# Tuning a minibinder against an ArsR-type helix-turn-helix protein

A lone tyrosine on a strand marks one edge of an otherwise largely helical binding site. It belongs to the target, an HTH arsR-type domain-containing protein from Cyanobacteriota.

Target sequence: MLDSFSPQTSSVVLASVAEYFKVLSEVSRLQILSCLQLGAMNGKEIAEATGLGQANLSKHLKALTQAGIISRQPQGVSVYYQITDPVIYDLCQVVCDRISQQMRQRAREFESLPAFHLPK

Starting binder, 76 residues: GPSPERRERRRAAIELLRGYREILRRLPGPVSEPSQVEALLFLLYNRRRGRPPAEAAEAYLELVRRGIIPLVPAPQ

Computed backbone of the complex, before any changes:
């Protein structure tokens, strides 16, 4: 039975949604996720790509793991991380498409100006 | 050793975020988190369309210089 009109159910769902976005609201975490969209990586590869300090990186990886957004997979002496929450890919698609539309709109507003072209 | 595909993914991630850090280093001062996210998303958008992150970073900086992309400064 779908109980979609219950105020208590809606409040719990909204709190869960708010917590999920709170986990994602850190720029450092978005940098980590941008790496992991390309595929699984160990901590050394992520640190090299992001430039994050080791303690800072470990904190963010733990937060993302605890939220169920990434998984932590020990393989020998290395630990590999990968995105396990399929919602991340959908969110990236939707948000990037919306930001791209906004940038293209700004570019169209400036198309009568000299010579500079925005990527299409 | 890692596969050619894994090595390429690692290199692509490094290239992407190096472009992002280059934008931040060359901006005229510290910027707010929304402006930081916009720069990162600009690079992601351009990567999807096949543009190298270094080229996209230069384009972003030029748009800032010309005033087409407004920056929100970091709070003091």
């Amino acid at each position: 039975m779908l109980d979609s009109f219950s105020p208590q159910t809606s409040s719990v769902v909204l709190a869960s949604v708010a917590e999920y976005f709170k986990v994602l609201s850190e720029v450092s975490r978005l940098q980590i996720l941008s790496c992991l969209q390309l595929g699984a990586m160990n901590g050394k590869e992520i640190a090299e790509a992001t430039g994050l300090g080791q303690a800072n990186l470990s904190k963010h990886l733990k937060a993302l793991t605890q939220a169920g957004i990434i998984s932590r997979q020990p393989q020998g002496v290395s630990v590999y991380y990968q995105i396990t929450d399929p919602v991340i890919y959908d969110l990236c698609q939707v948000v990037c498409d919306r930001i791209s539309q906004q940038m293209r709109q700004r570019a169209r507003e400036f198309e009568s100006l000299p010579a500079f072209h925005l990527p299409k | 050793g890692p596969s050619p595909e894994r090595r390429e993914r690692r290199r692509a991630a490094i290239e992407l975020l190096r472009g992002y850090r280059e934008i931040l280093r060359r901006l005229p001062g510290p910027v707010s988190e929304p402006s930081q996210v916009e720069a990162l998303l600009f690079l992601l958008y351009n990567r999807r369309r096949g543009r190298p992150p270094a080229e996209a970073a230069e384009a972003y900086l030029e748009l800032v210089r010309r005033g087409i992309i407004p920056l929100v400064p970091a709070p003091q």

All structures here were modelled, so read every effect on binding as a prediction rather than a measurement.

## The arginines of helix 1 and the middle of helix 2

Round 1 changed binder R21→P and F42→A, and next to the starting design the variant was predicted to bind worse. R21 had hydrogen-bonded to the backbone of target A49 and T50, while F42 had rested on target M103. No reliable pose emerged. Proline may have disturbed helix 1 and alanine may have left a gap, but the effects could not be separated.

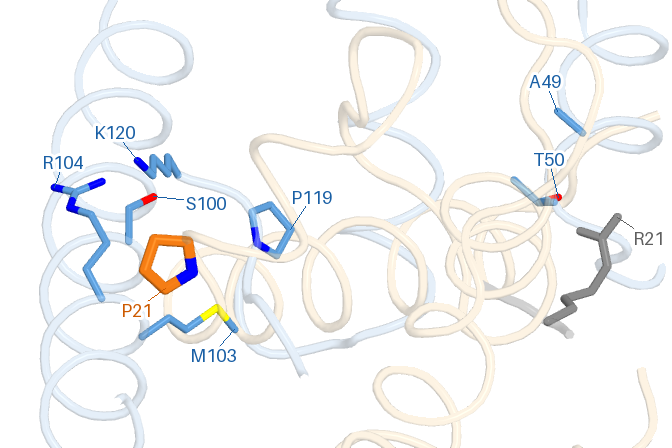
R21→P overlaid on the earlier pose, with the old side chain gray, the new one orange and target residues, including A49 and T50, blue. Only one of the repeated predictions is pictured each time, with dashes for its possible hydrogen bonds; some don't hold up in repeat predictions, and the text doesn't count them.

Round 2, R6→E with L63→V, was a drop, with weaker predicted binding. Binder R6 had lain against that tyrosine, target Y80, and L63 against target F116 and L118. The variant could not be placed with confidence, though a glutamate near target E45 could plausibly have been repelled.

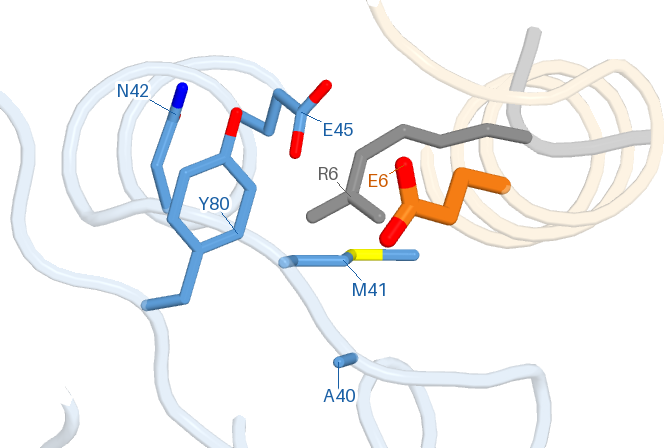
R6→E overlaid on the earlier pose, near target E45 and Y80.

Round 3 tried I14→V and Y20→N, giving what was probably, by prediction, as good a binder as the start. Valine kept the packing on target E48 and A49, and asparagine replaced packing on target Q31 with a hydrogen bond. Elsewhere, packing was gained and backbone hydrogen bonds were lost. The start remained the current lead.

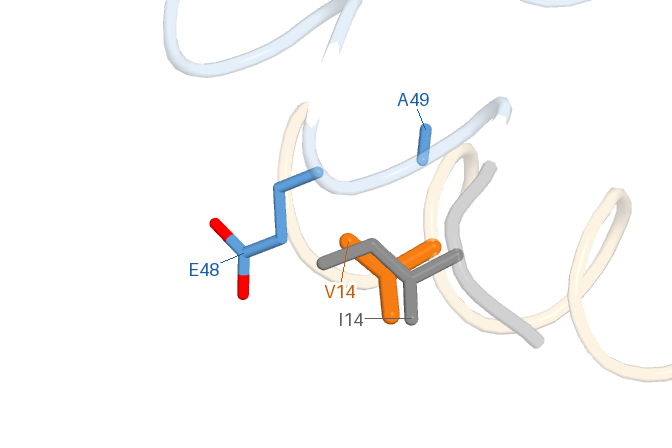
I14→V beside target E48 and A49.

Round 4 made L41→F alone, and modelled binding was worse than the current lead's. The leucine had touched target I99. With no trustworthy pose for the phenylalanine variant, the contacts did not explain the loss.

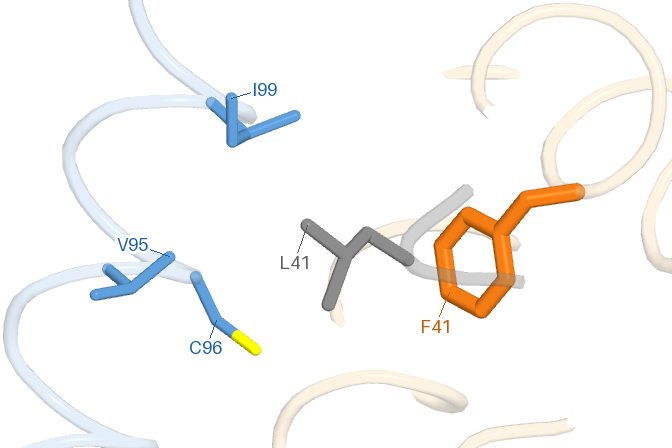
L41→F overlaid on the earlier pose, facing target V95, C96 and I99.

Round 5 paired Y20→L with R48→Y and was dropped for weaker computed binding. Binder Y20 had leaned on target Q31, and R48 had made a hydrogen bond to target Q93 and a salt bridge to target D97. Losing that charge pair may have mattered, but the new pose was uncertain.

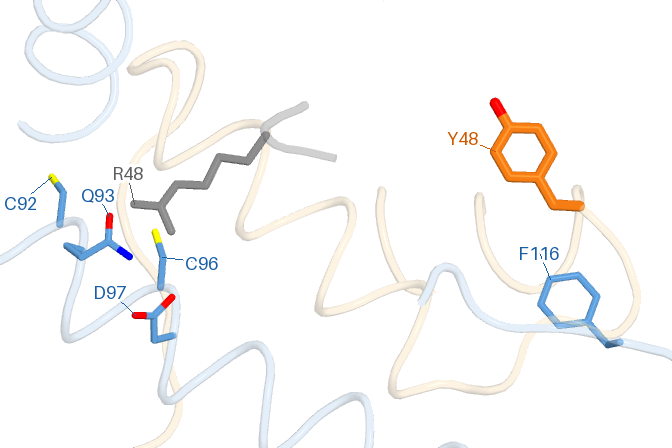
R48→Y overlaid on the earlier pose, near target Q93 and D97.

Round 6, R6→F with Q36→Y, was expected to be a weaker binder than the current lead. R6 had met target Y80, whereas binder Q36 had only grazed target V27. No dependable pose showed where the rings went. Both replacements of R6 had now fared worse, each alongside another change.

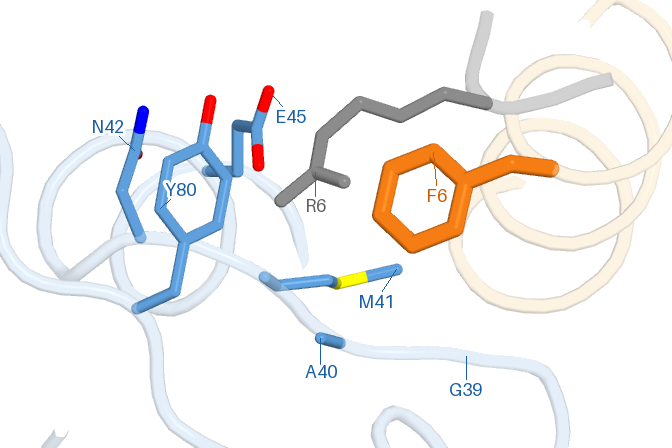
R6→F near target M41, E45 and Y80.

## The target's acidic patch and cysteine-bearing helices

Round 7 combined R10→V and L41→F. Next to the current lead, this variant was predicted to bind far better, and both changes were carried forward. Valine kept contact with target E45 but gave up the salt bridge to target E48. Phenylalanine reached beyond target I99 to C92, V95 and C96, a nonpolar patch suited to a ring. Binder Y45 also gained packing on target C96 and a hydrogen bond to target S100.

The ring's new contacts looked persuasive, but L41→F alone had fared worse. R10→V was the only difference between those variants, so it mattered, at least alongside F41. Its own contacts did not show why.

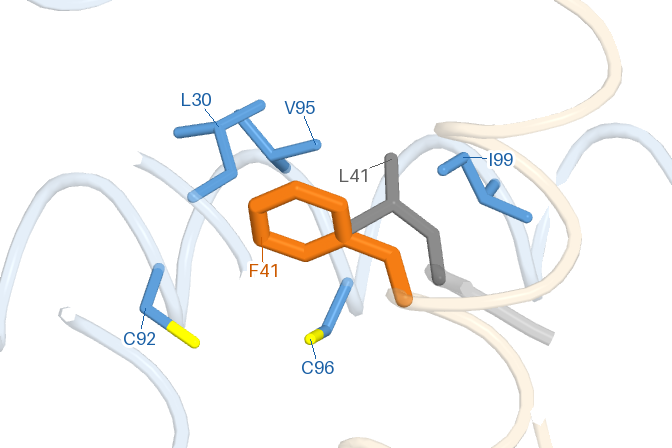
L41→F among target L30, C92, V95, C96 and I99.

Round 8, A13→N with F41→M, brought no predicted gain or loss and was not kept. Asparagine retained alanine's packing on target C35 and M41 and added a hydrogen bond to the C35 backbone. The binder's new methionine covered target V95, C96 and I99 but missed C92, suggesting that a flexible hydrophobe could also serve.

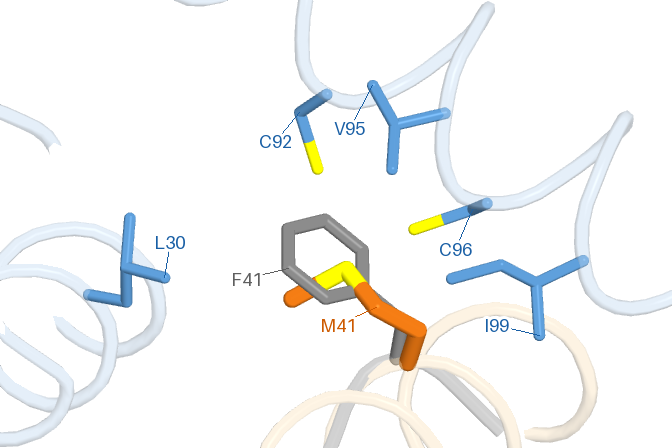
F41→M beside target C92, V95, C96 and I99.

Round 9 made R48→E and I69→V. In the prediction this was probably the stronger binder, and it became the current lead. Binder R48 had by then been hydrogen-bonding to target Q37 and Q93, while the glutamate held no steady contact. Valine sat on target M103 just as isoleucine had. The contacts left the gain unexplained, and neither change could take sole credit.

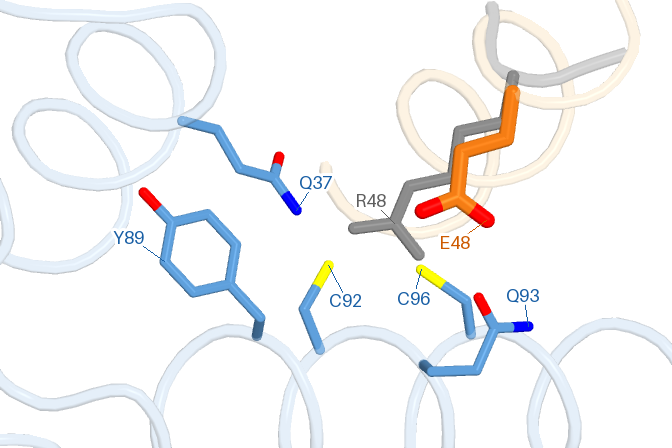
R48→E near target Q37, Y89 and Q93.

## Around the target's L30 to L38 stretch

Round 10 changed L16→F, which was modelled to bind better than the current lead and was carried forward. Leucine had hardly reached target S34, whereas the larger ring settled against it. Binder R47 gained hydrogen bonds to target Q37 and the S34 backbone, and binder L44 reached target C92. Filling this space apparently helped the neighbours seat too.

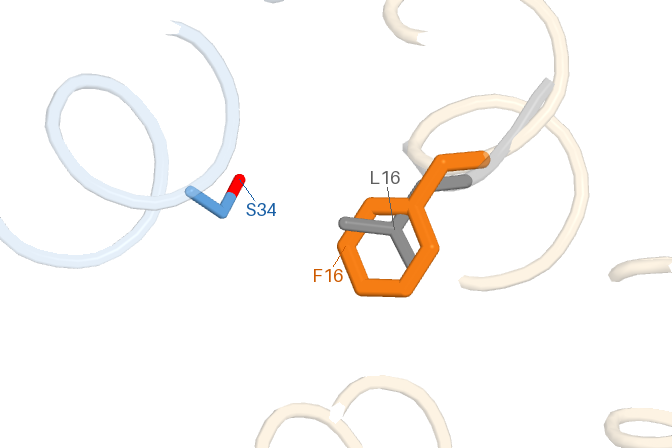
L16→F beside target S34.

Round 11, L40→S with Y60→N, was a clear drop, predicted to bind far worse. Binder L40 had covered target L30 and Q31, and Y60 had met target M103. Smaller polar side chains probably stripped away useful packing, although no convincing pose was available to check.

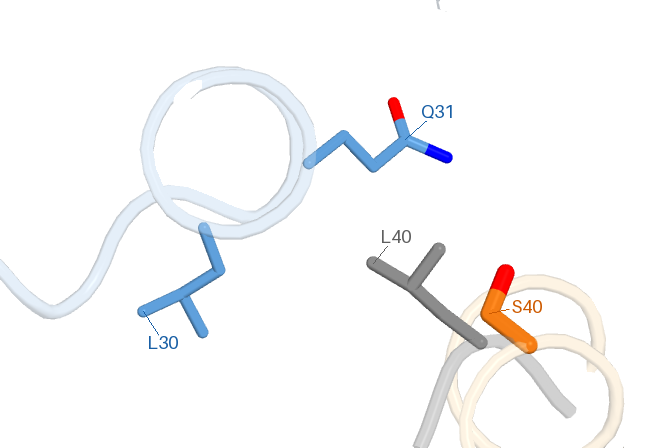
L40→S beside target L30 and Q31.

Round 12 tried R21→A and L44→F, and the variant was expected to be a far weaker binder than the current lead. Alanine could not supply arginine's hydrogen bonds to the backbone of target A49 and T50. Phenylalanine may have crowded leucine's space between target S34 and C92. Both explanations remained tentative, since the pose was unresolved.

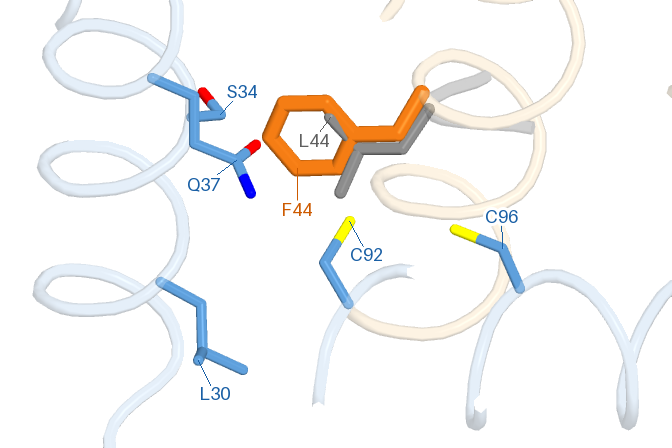
L44→F overlaid on the earlier pose, near target S34, Q37 and C92.

Round 13 made R9→V and R66→W, and computed binding fell far below the current lead's. Binder R9 had lain along target L38 and G39 and hydrogen-bonded to the A40 backbone, while R66 had merely brushed target F110. The lost grip on the loop seemed the likelier cause, but it was not tested alone and the variant found no reliable pose.

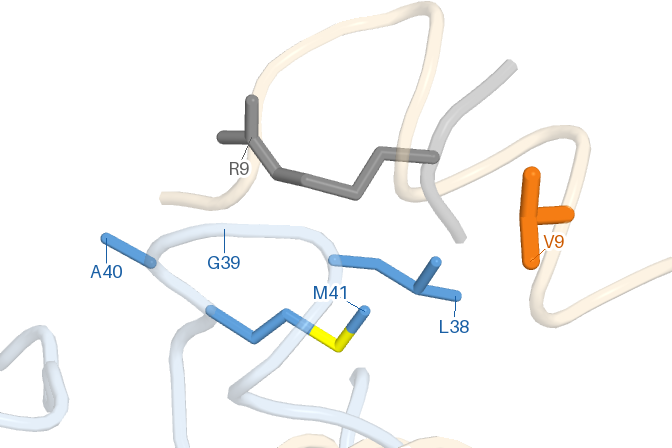
R9→V overlaid on the earlier pose, along target L38, G39, A40 and M41.

Round 14, L17→V with E38→D, was dropped for far weaker predicted binding. Valine kept target A49 and T50 but lost Q31. Aspartate lost the salt bridge to target R106 and only skimmed M103, where glutamate had packed. Binder R21 also lost its bond to target A49. Both changes preserved chemical character while shortening the side chain, so reach was probably the problem.

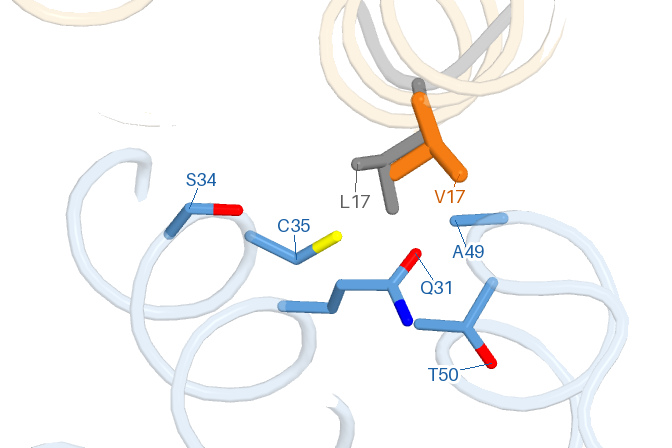
L17→V near target Q31, A49 and T50.

## The patches at target C35 and C96

Round 15 changed A13→K alone, giving what was probably a far weaker binder than the current lead, as modelled. Alanine had nestled against target C35 and M41. Lysine kept those contacts, added target L38 and hydrogen-bonded to the backbone of target C35 and G39. However, binder R9 lost its packing on target L38 and G39, and R6 lost its hydrogen bond to target Y80. The long side chain seemed to gain contacts at its neighbours' expense.

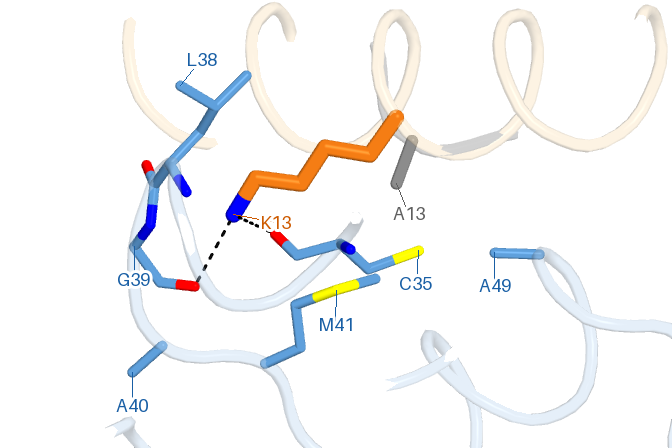
A13→K among target C35, L38, G39 and M41.

Round 16 reversed an earlier change with F41→L, and the variant was predicted to bind about as well as the current lead. Leucine held target C96 and I99 while giving up C92 and V95. F41 stayed, but its broader coverage appeared dispensable here, which again pointed to R10→V in round 7.

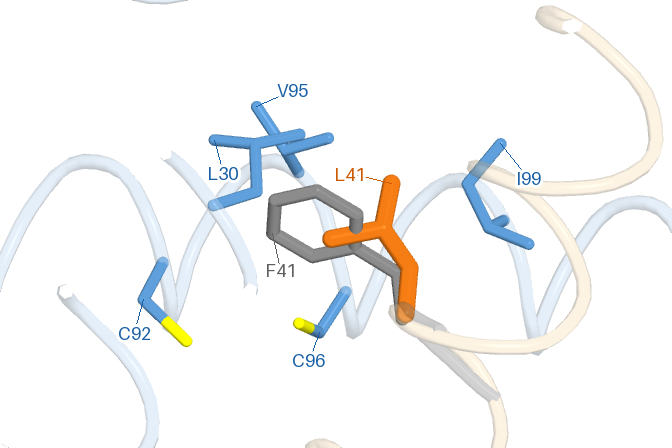
F41→L beside target C92, V95, C96 and I99.

Round 17, A13→I with L63→D, was a drop, with far worse modelled binding. Isoleucine added target L38 to alanine's contacts, but binder R6 lost its hydrogen bond to target Y80, F16 left target S34, and E38 left target M103. Binder L63 had only grazed target M103, and aspartate made no lasting contact. Crowding at position 13 would fit the lysine result, though the new charge on helix 3 could also have hurt.

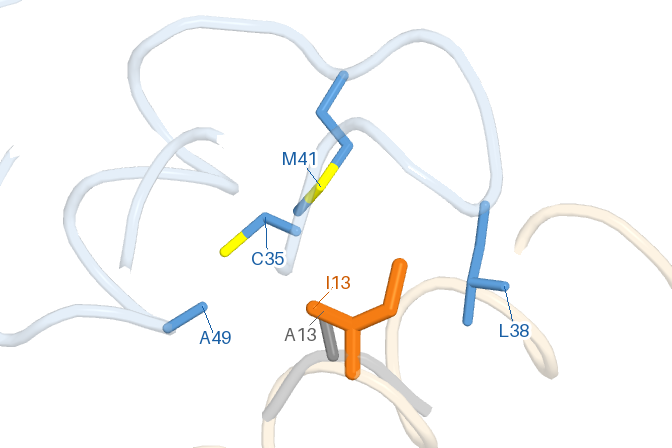
A13→I among target C35, L38, M41 and A49.

## The whole interface

The best design overall came from round 10. It carried R10→V, L16→F, L41→F, R48→E and I69→V, had a confidently modelled interface, and was predicted to bind far better than the start.

Final binder: GPSPERRERVRAAIEFLRGYREILRRLPGPVSEPSQVEALFFLLYNRERGRPPAEAAEAYLELVRRGIVPLVPAPQ

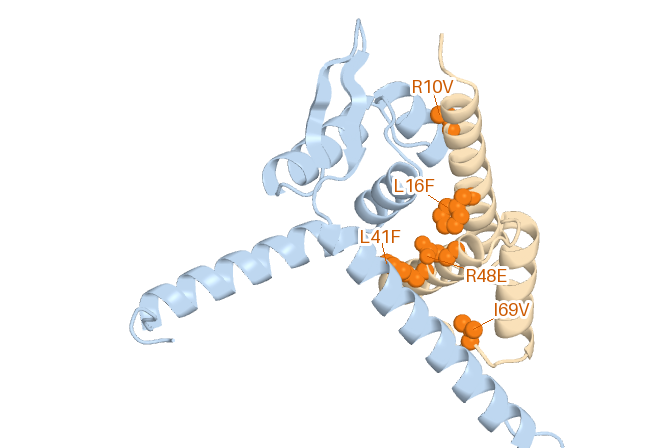
The final complex, with the target pale blue, the binder pale orange and side chains that differ from the start as orange spheres.

On binder helix 1, the predictions favored valine over arginine at 10, phenylalanine at 16 against target S34, and a compact residue at 13 against target C35 and M41. On helix 2, they favored a hydrophobe at 41 facing target C96 and I99, with leucine and methionine about matching phenylalanine in designs carrying V10. Binder position 48 did not need its arginine once paired with V69.

With less certainty, because the changes came in pairs, they favored keeping binder R9 and R21 for hydrogen bonds to the target backbone, R6 beside target Y80, and E38 within reach of target R106. The same held for the binder's packing leucines at 17, 40 and 44, and for its F42 and Y60 on target M103. They argued against shortening these contact residues, against a ring at 44 and, most directly, against lysine at 13.